Client: The target is a GCN5-related N-acetyltransferase from Ligilactobacillus saerimneri: MADLEQLQVVSVLTFFNSYKSDADVLDMAIYTQHELNLSHLKNELADEDNEFYLIEDLDEHVILAYTKLTRTPEFEGVRPQNSNELLEISRLYTTRGFAGHGLGKQLLQHAEKRAQELGIQELVLCAWKFNFGGLKFYKREGFVTVKEMDYPLGYELRPCPVMYKHL

The starting minibinder is: SEEEDEQNERFLKTLGKYVPPPFREMFRQQPEEARRFVKALRSGDFDEFMKIHREMVEEYVKDNPEDEAVLMDFFN

Backbone model:
């Protein structure tokens, strides 16, 4: 595992780059302070329902991409049909300069393999409604939109399609 | 605090791995501004962060004009 501080740097940078054009600066500040501080990230890493998977450049010791997978009995009203849990892709990011190198697909392939190992048949996620690149990527990889939710980002509620894939 | 300052300095050193090469020299030449930059970035004060970034680049490119595009484009 890359150290906690490296995870924080990558998380802040990928979050900033993902939302800087579209989100209110105050809302981004609130999210960063509450969700991306060292204490919170440490707690997420310690939670048995969360799994972090990193793609690293071993020679340079940098994180190229990461995903956070969360086991859950339901997600926004979506419930598993034939198992006890869903596997939520709660974060999936590539670092600047590595987008389009197939790392996102590699992270999704890992998520599918982990779901199979855990006896989970269904993946879920939500993505911001206007994250067109992300939505296109997930649709290409077999996800379908099943509903929309409001996701809190600071004081803002963002419409986020809930996307689903049966494996 | 001294603990927060140490965390900011470790963050800055780690950040150097994720930014284009001219950033490291710019931070070295402007250490007080680099500390403010990291504090703003870690707290999500992105207006202040971008302001400090712009000021640091403007100072740095006086002697390094060839680096302006890479330094400005990375965060824009």

Consultant: Every structure here, and every gain, loss or tie, is a computational estimate rather than a measurement.

Client: The first mutant is D47W/D73W. Binder Asp47 touches target Val25, and Asp73 makes a backbone hydrogen bond to target Arg96.

Consultant: It ranks worse than the start, with no reliable binding pose. Two bulky rings may be hard to accommodate in place of small acids.

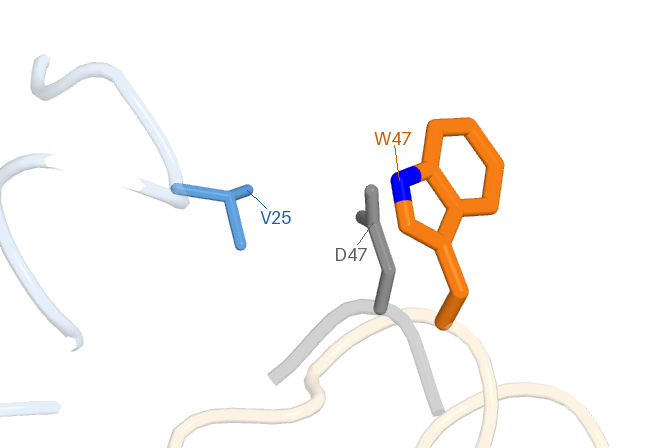
D47W overlaid on the earlier pose by target Val25, with the old side chain gray, the new one orange and the target blue. The close-ups each come from a single predicted structure, whose polar contacts are dashed; the discussion ignores those that don't recur across predictions.

Client: What about S43T? Ser43's backbone hydrogen-bonds to target Gln33.

Consultant: The predicted loss is large, and the pose becomes uncertain. A backbone bond needs no particular side chain, so the contacts don't explain it.

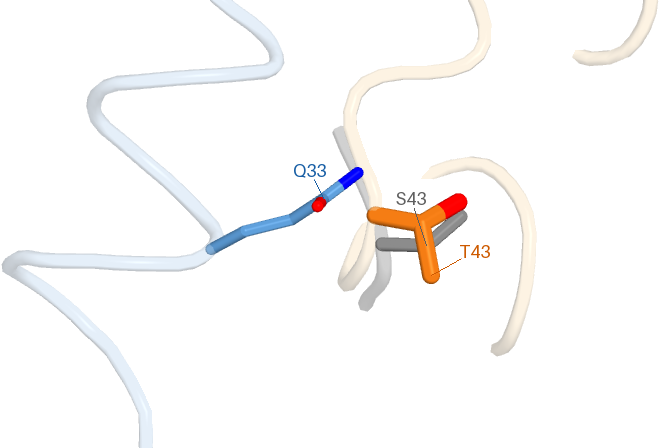
S43T overlaid on the earlier pose, with target Gln33.

Client: And K17N/Y18N? Lys17 touches target Val62. Tyr18 lies against target Gln6, Val9, Val10, Leu13 and Val62, hydrogen-bonding to Gln6 and the Ile63 backbone.

Consultant: It is expected to be a weaker binder, with no dependable pose. Asparagine may be too short to reach these partners, and it suits helices poorly.

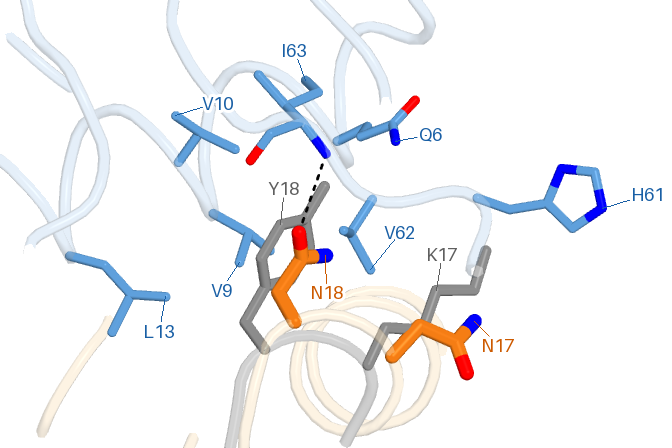
K17N/Y18N with target Gln6, Val9, Val10, Leu13, Val62 and Ile63.

Client: Next is D47E/M50K. Asp47 meets target Val25, while Met50 just grazes target Phe16.

Consultant: The predicted effect is negative, and the binder's placement is unclear. A charge beside the nonpolar Phe16 could be costly, but neither change is tested alone.

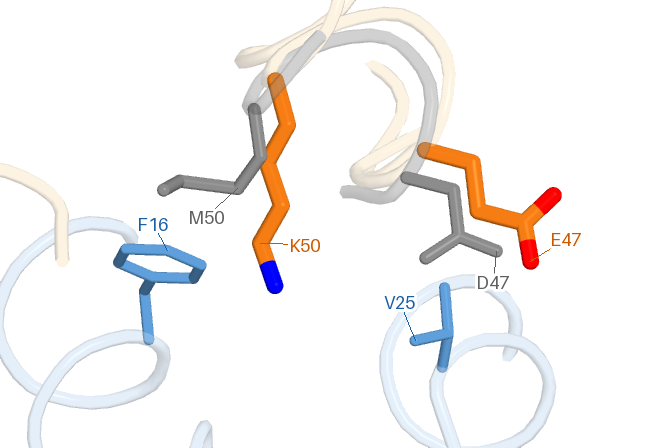
D47E/M50K with target Phe16 and Val25.

Client: How does L15I fare? Leu15 rests on target Leu13.

Consultant: It ranks far worse, without a convincing pose. Isoleucine branches closer to the backbone, so shape probably matters here as well as hydrophobicity.

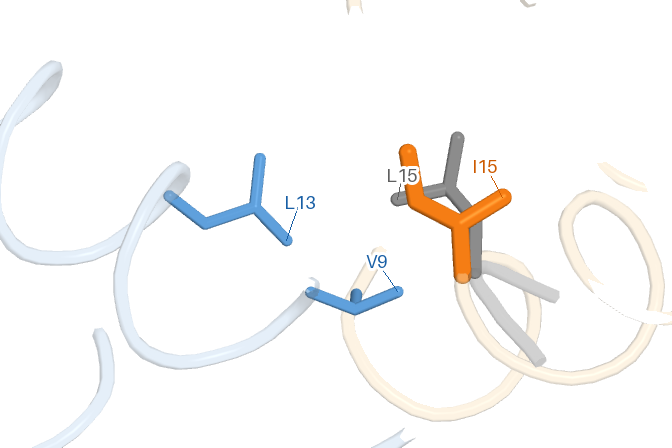
L15I with target Val9 and Leu13.

Client: And F11Y, where Phe11 sits against target Gln8 and Val9?

Consultant: That is a predicted loss, with no trustworthy pose. The added hydroxyl may lack room or a hydrogen-bond partner.

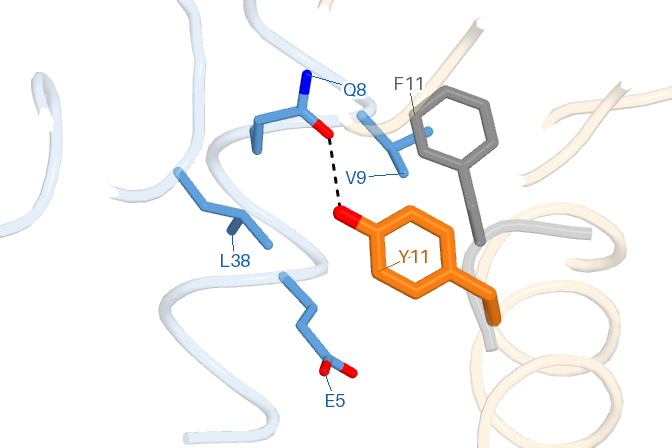
F11Y with target Glu5, Gln8, Val9 and Leu38.

Client: Take R10Y/F74Y. Arg10 forms a salt bridge with target Glu5. Phe74 touches target Arg96 and bonds to it through the backbone.

Consultant: A much weaker binder is expected, and the pose is unresolved. Tyrosine can't form the salt bridge, but the fault could equally lie with either new side chain's fit.

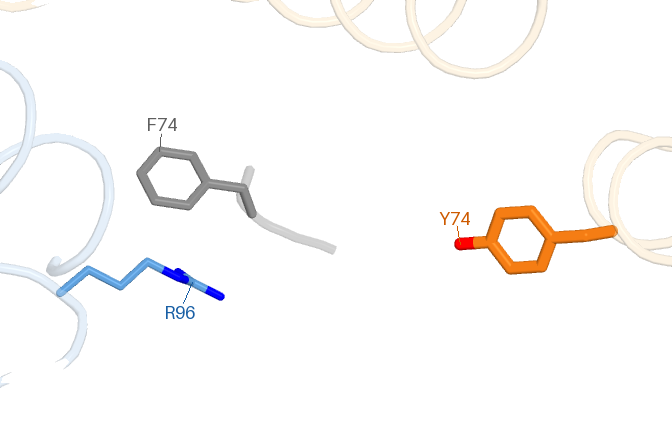
F74Y overlaid on the earlier pose, with target Arg96.

Client: What about P21K/S43I? Pro21 has no lasting target contact, and Ser43 has its backbone bond to target Gln33.

Consultant: It ranks better and becomes the running best. Ile43 keeps the bond, Lys21 makes no consistent contact, and Tyr18 loses target Val9. The contacts don't explain the gain. Since threonine and isoleucine both branch near the backbone, branching alone can't explain S43T either.

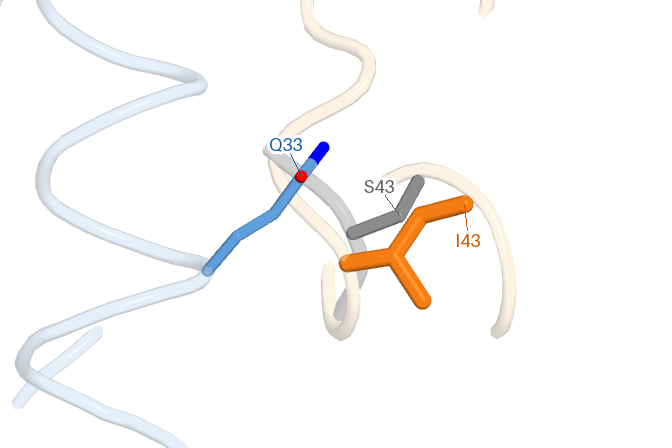
S43I with target Gln33.

Client: On that design, L15Y/Y18L? Leu15 now touches target Val9 and Leu13. Tyr18 keeps both hydrogen bonds and lies against target Gln6, Val10, Leu13, Val62 and Ile63.

Consultant: There is a large predicted loss and no credible pose. Tyr15 may crowd the target helix, and Leu18's side chain cannot hydrogen-bond.

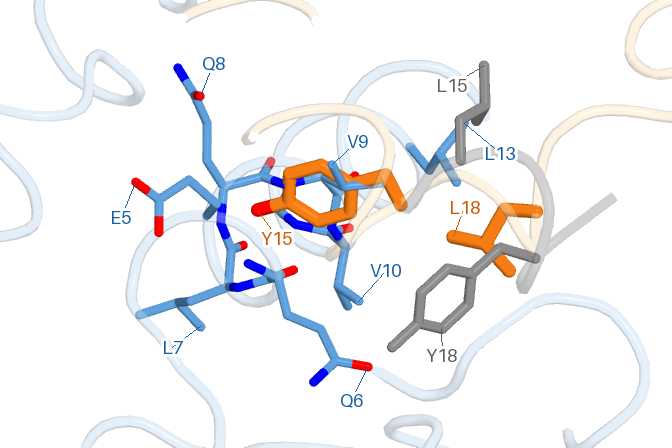
L15Y/Y18L overlaid on the earlier pose, with target residues including Gln6, Val9, Val10 and Leu13.

Client: And F11L/K17E? Phe11 covers target Gln8 and Val9, and Lys17 touches target Val62.

Consultant: The predicted effect is strongly negative, leaving the pose in doubt. Leucine offers less surface than the ring, and Glu17 may be repelled by nearby target Glu60.

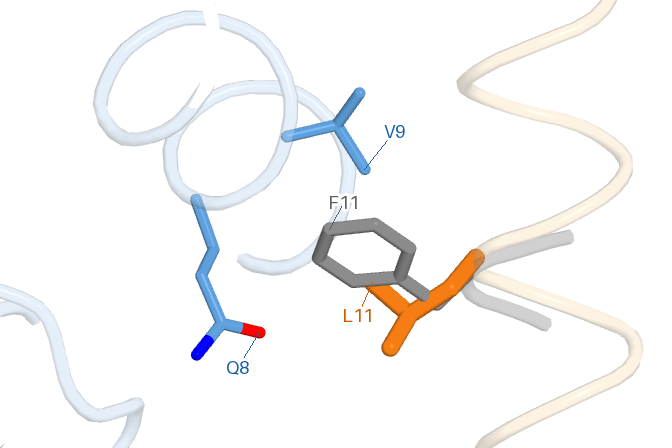
F11L overlaid on the earlier pose, with target Gln8 and Val9.

Client: Next, Y18F/F75D. Tyr18 bonds to target Gln6 and Ile63. Phe75 rests on target Leu13 and Phe16, with a backbone bond to target Lys20.

Consultant: This mutant ranks far worse, with no reliable placement. It removes a hydrogen-bonding hydroxyl and puts a charge against a hydrophobic patch. Either could be responsible.

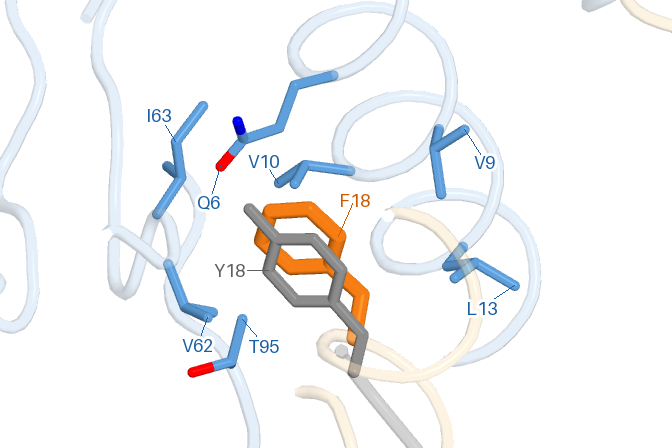
Y18F with target residues including Gln6, Val10, Leu13, Val62 and Ile63.

Client: What of T14A/Y18Q? Thr14 touches target Gln6 and Val9, and Tyr18 has those same two hydrogen bonds.

Consultant: It is expected to be a stronger binder and takes over as the running best. Ala14 meets target Glu5 and Gln6, while Gln18 touches target Val9 and Val10 and keeps the Ile63 backbone bond. Lys17 leaves target Val62, but Leu41 gains target Leu13, Phe46 gains target Val12, and Asn76's backbone bonds to target Arg96.

Glutamine outreaches asparagine and, unlike leucine or phenylalanine, has a hydrogen-bonding side chain. That may suit this spot, though Ala14, which favors helices, could share the credit.

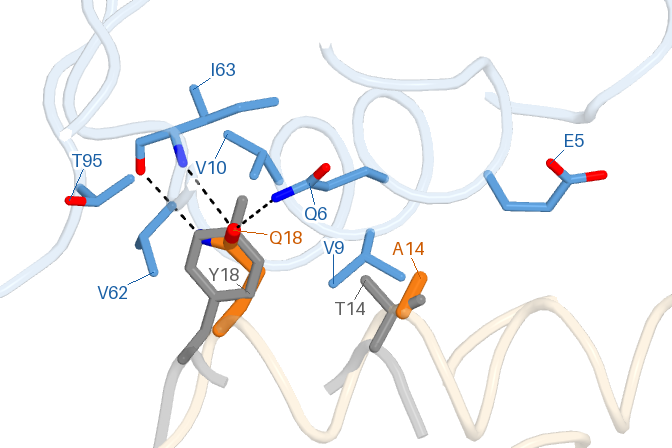
T14A/Y18Q with target residues including Glu5, Gln6, Val9, Val10 and Ile63.

Client: Then R10A/F46V? Arg10 pairs with target Glu5, and Phe46 spans target Val12, Phe16 and Met28.

Consultant: The predicted effect is negative. Ala10 touches Glu5 without a salt bridge, and Val46 trades Val12 for target Val25. Ile43 gains packing against target Gln33, but Leu41, Asp47 and Met50 lose target Leu13, Val25 and Phe16, respectively. Valine probably underfills the ring's space.

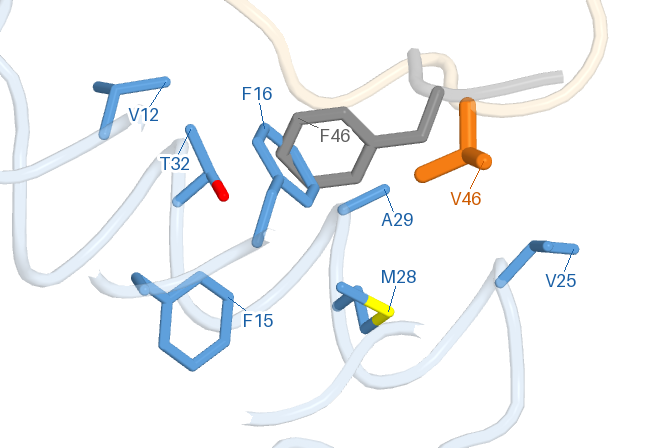
F46V with target residues including Val12, Phe16, Val25 and Met28.

Client: And Q7K/F46V? Gln7 touches target Leu38, and Phe46 has the same three partners.

Consultant: Here the predicted loss is large, with no dependable pose. Valine is again suspect, and a charge beside Leu38 may add to the cost.

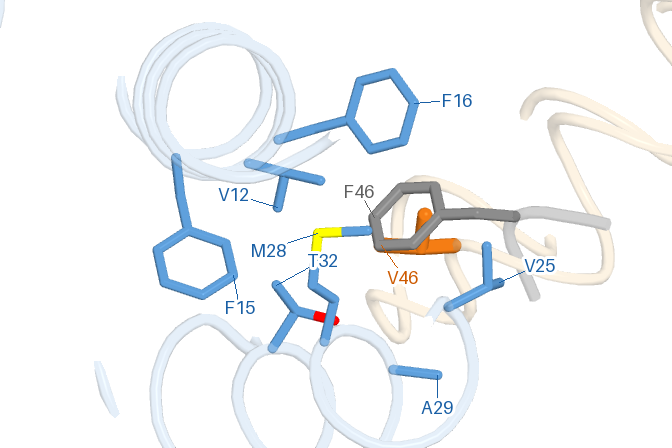
F46V with target residues including Val12, Phe15, Phe16 and Met28.

Client: How about L41I/D73A? Leu41 lies on target Val12 and Leu13, and Asp73 is the residue whose backbone bonded to target Arg96.

Consultant: It ranks far worse, and its placement is uncertain. Isoleucine may fit poorly, or losing an acid near Arg96 may hurt.

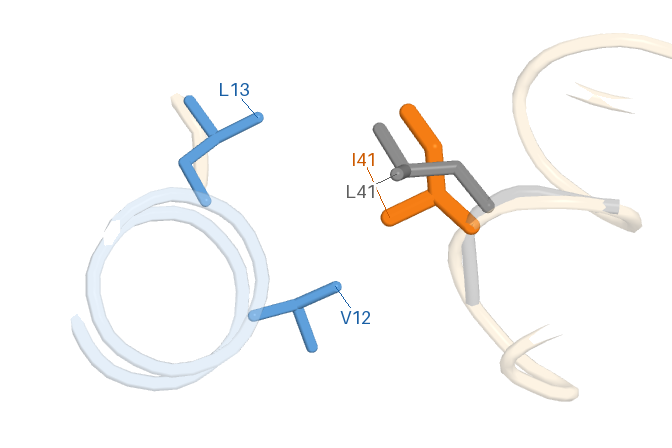
L41I overlaid on the earlier pose, with target Val12 and Leu13.

Client: And F46L/F75W? Both rings touch target Phe16, with Phe46 also on target Val12 and Met28, and Phe75 on target Leu13.

Consultant: Expect a much weaker binder, with no convincing pose. Shrinking one side chain and enlarging the other may spoil the fit around Phe16.

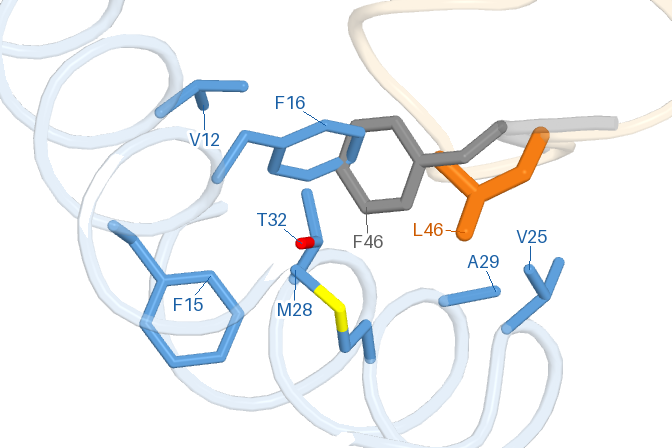
F46L with target residues including Val12, Phe15, Phe16 and Met28.

Client: What about V38A? Binder Val38, in the third helix, has no lasting target contact.

Consultant: The predicted gain is large, making this the running best. Ala38 has no regular contact either, while Ala14 loses target Gln6 and Asn76 loses its bond to target Arg96. The contacts don't account for the gain; alanine may stabilize the helix or let the binder's fold settle better.

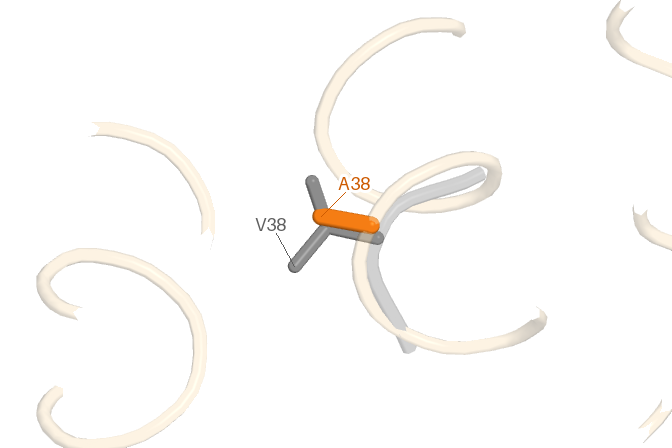
V38A, with no target residue close enough to draw.

Client: And R10L, where Arg10 has the salt bridge to target Glu5?

Consultant: It ranks about the same, so the running best stays. Leu10 still touches Glu5, and Asn76 regains its bond to target Arg96. The salt bridge seems dispensable, which suggests that its loss alone doesn't explain the earlier Arg10 mutants.

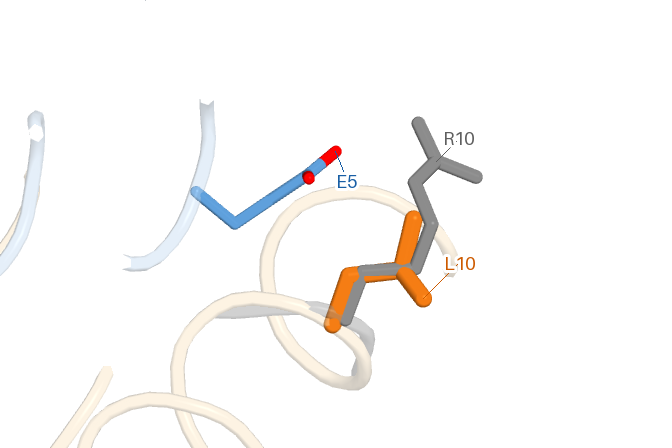
R10L with target Glu5.

Client: Which design is best overall?

Consultant: The one carrying T14A/Y18Q/P21K/V38A/S43I, which ranks far better than the start and has a confidently predicted interface: SEEEDEQNERFLKALGKQVPKPFREMFRQQPEEARRFAKALRIGDFDEFMKIHREMVEEYVKDNPEDEAVLMDFFN

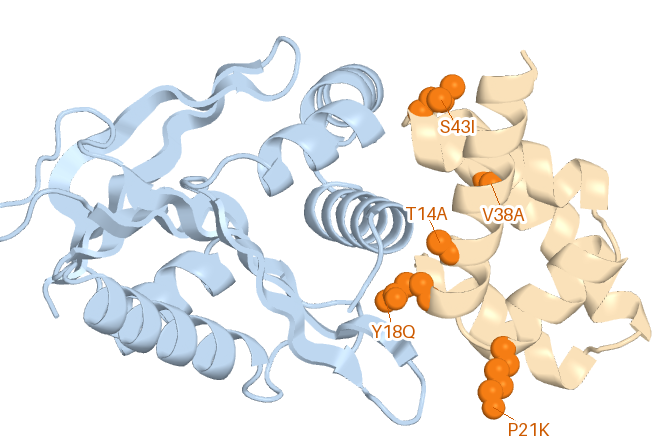
The final complex, with the target pale blue, the binder pale orange and the changed side chains as orange spheres.

Client: So what does this target want from a binder?

Consultant: The predictions favor well-fitted hydrophobic side chains over target Val9, Val12, Leu13, Phe16 and Met28. In the binder, that means phenylalanine at 11, 46 and 75 and leucine at 15 and 41. They favor Gln18 reaching the target Ile63 backbone, together with a small Ala14, and keep backbone bonds from binder positions 43, 74, 75 and 76 to target Gln33, Arg96 and Lys20. Position 10 accepts arginine or leucine. Ile43 is favored in company with Lys21, and Ala38, away from the interface, brings the only gain traceable to one change.

They disfavor even the modest swaps F11Y, L15I and S43T. On less certain evidence from paired changes, avoid shrinking Phe46, adding charge beside target Phe16, or placing short or purely nonpolar side chains at 18.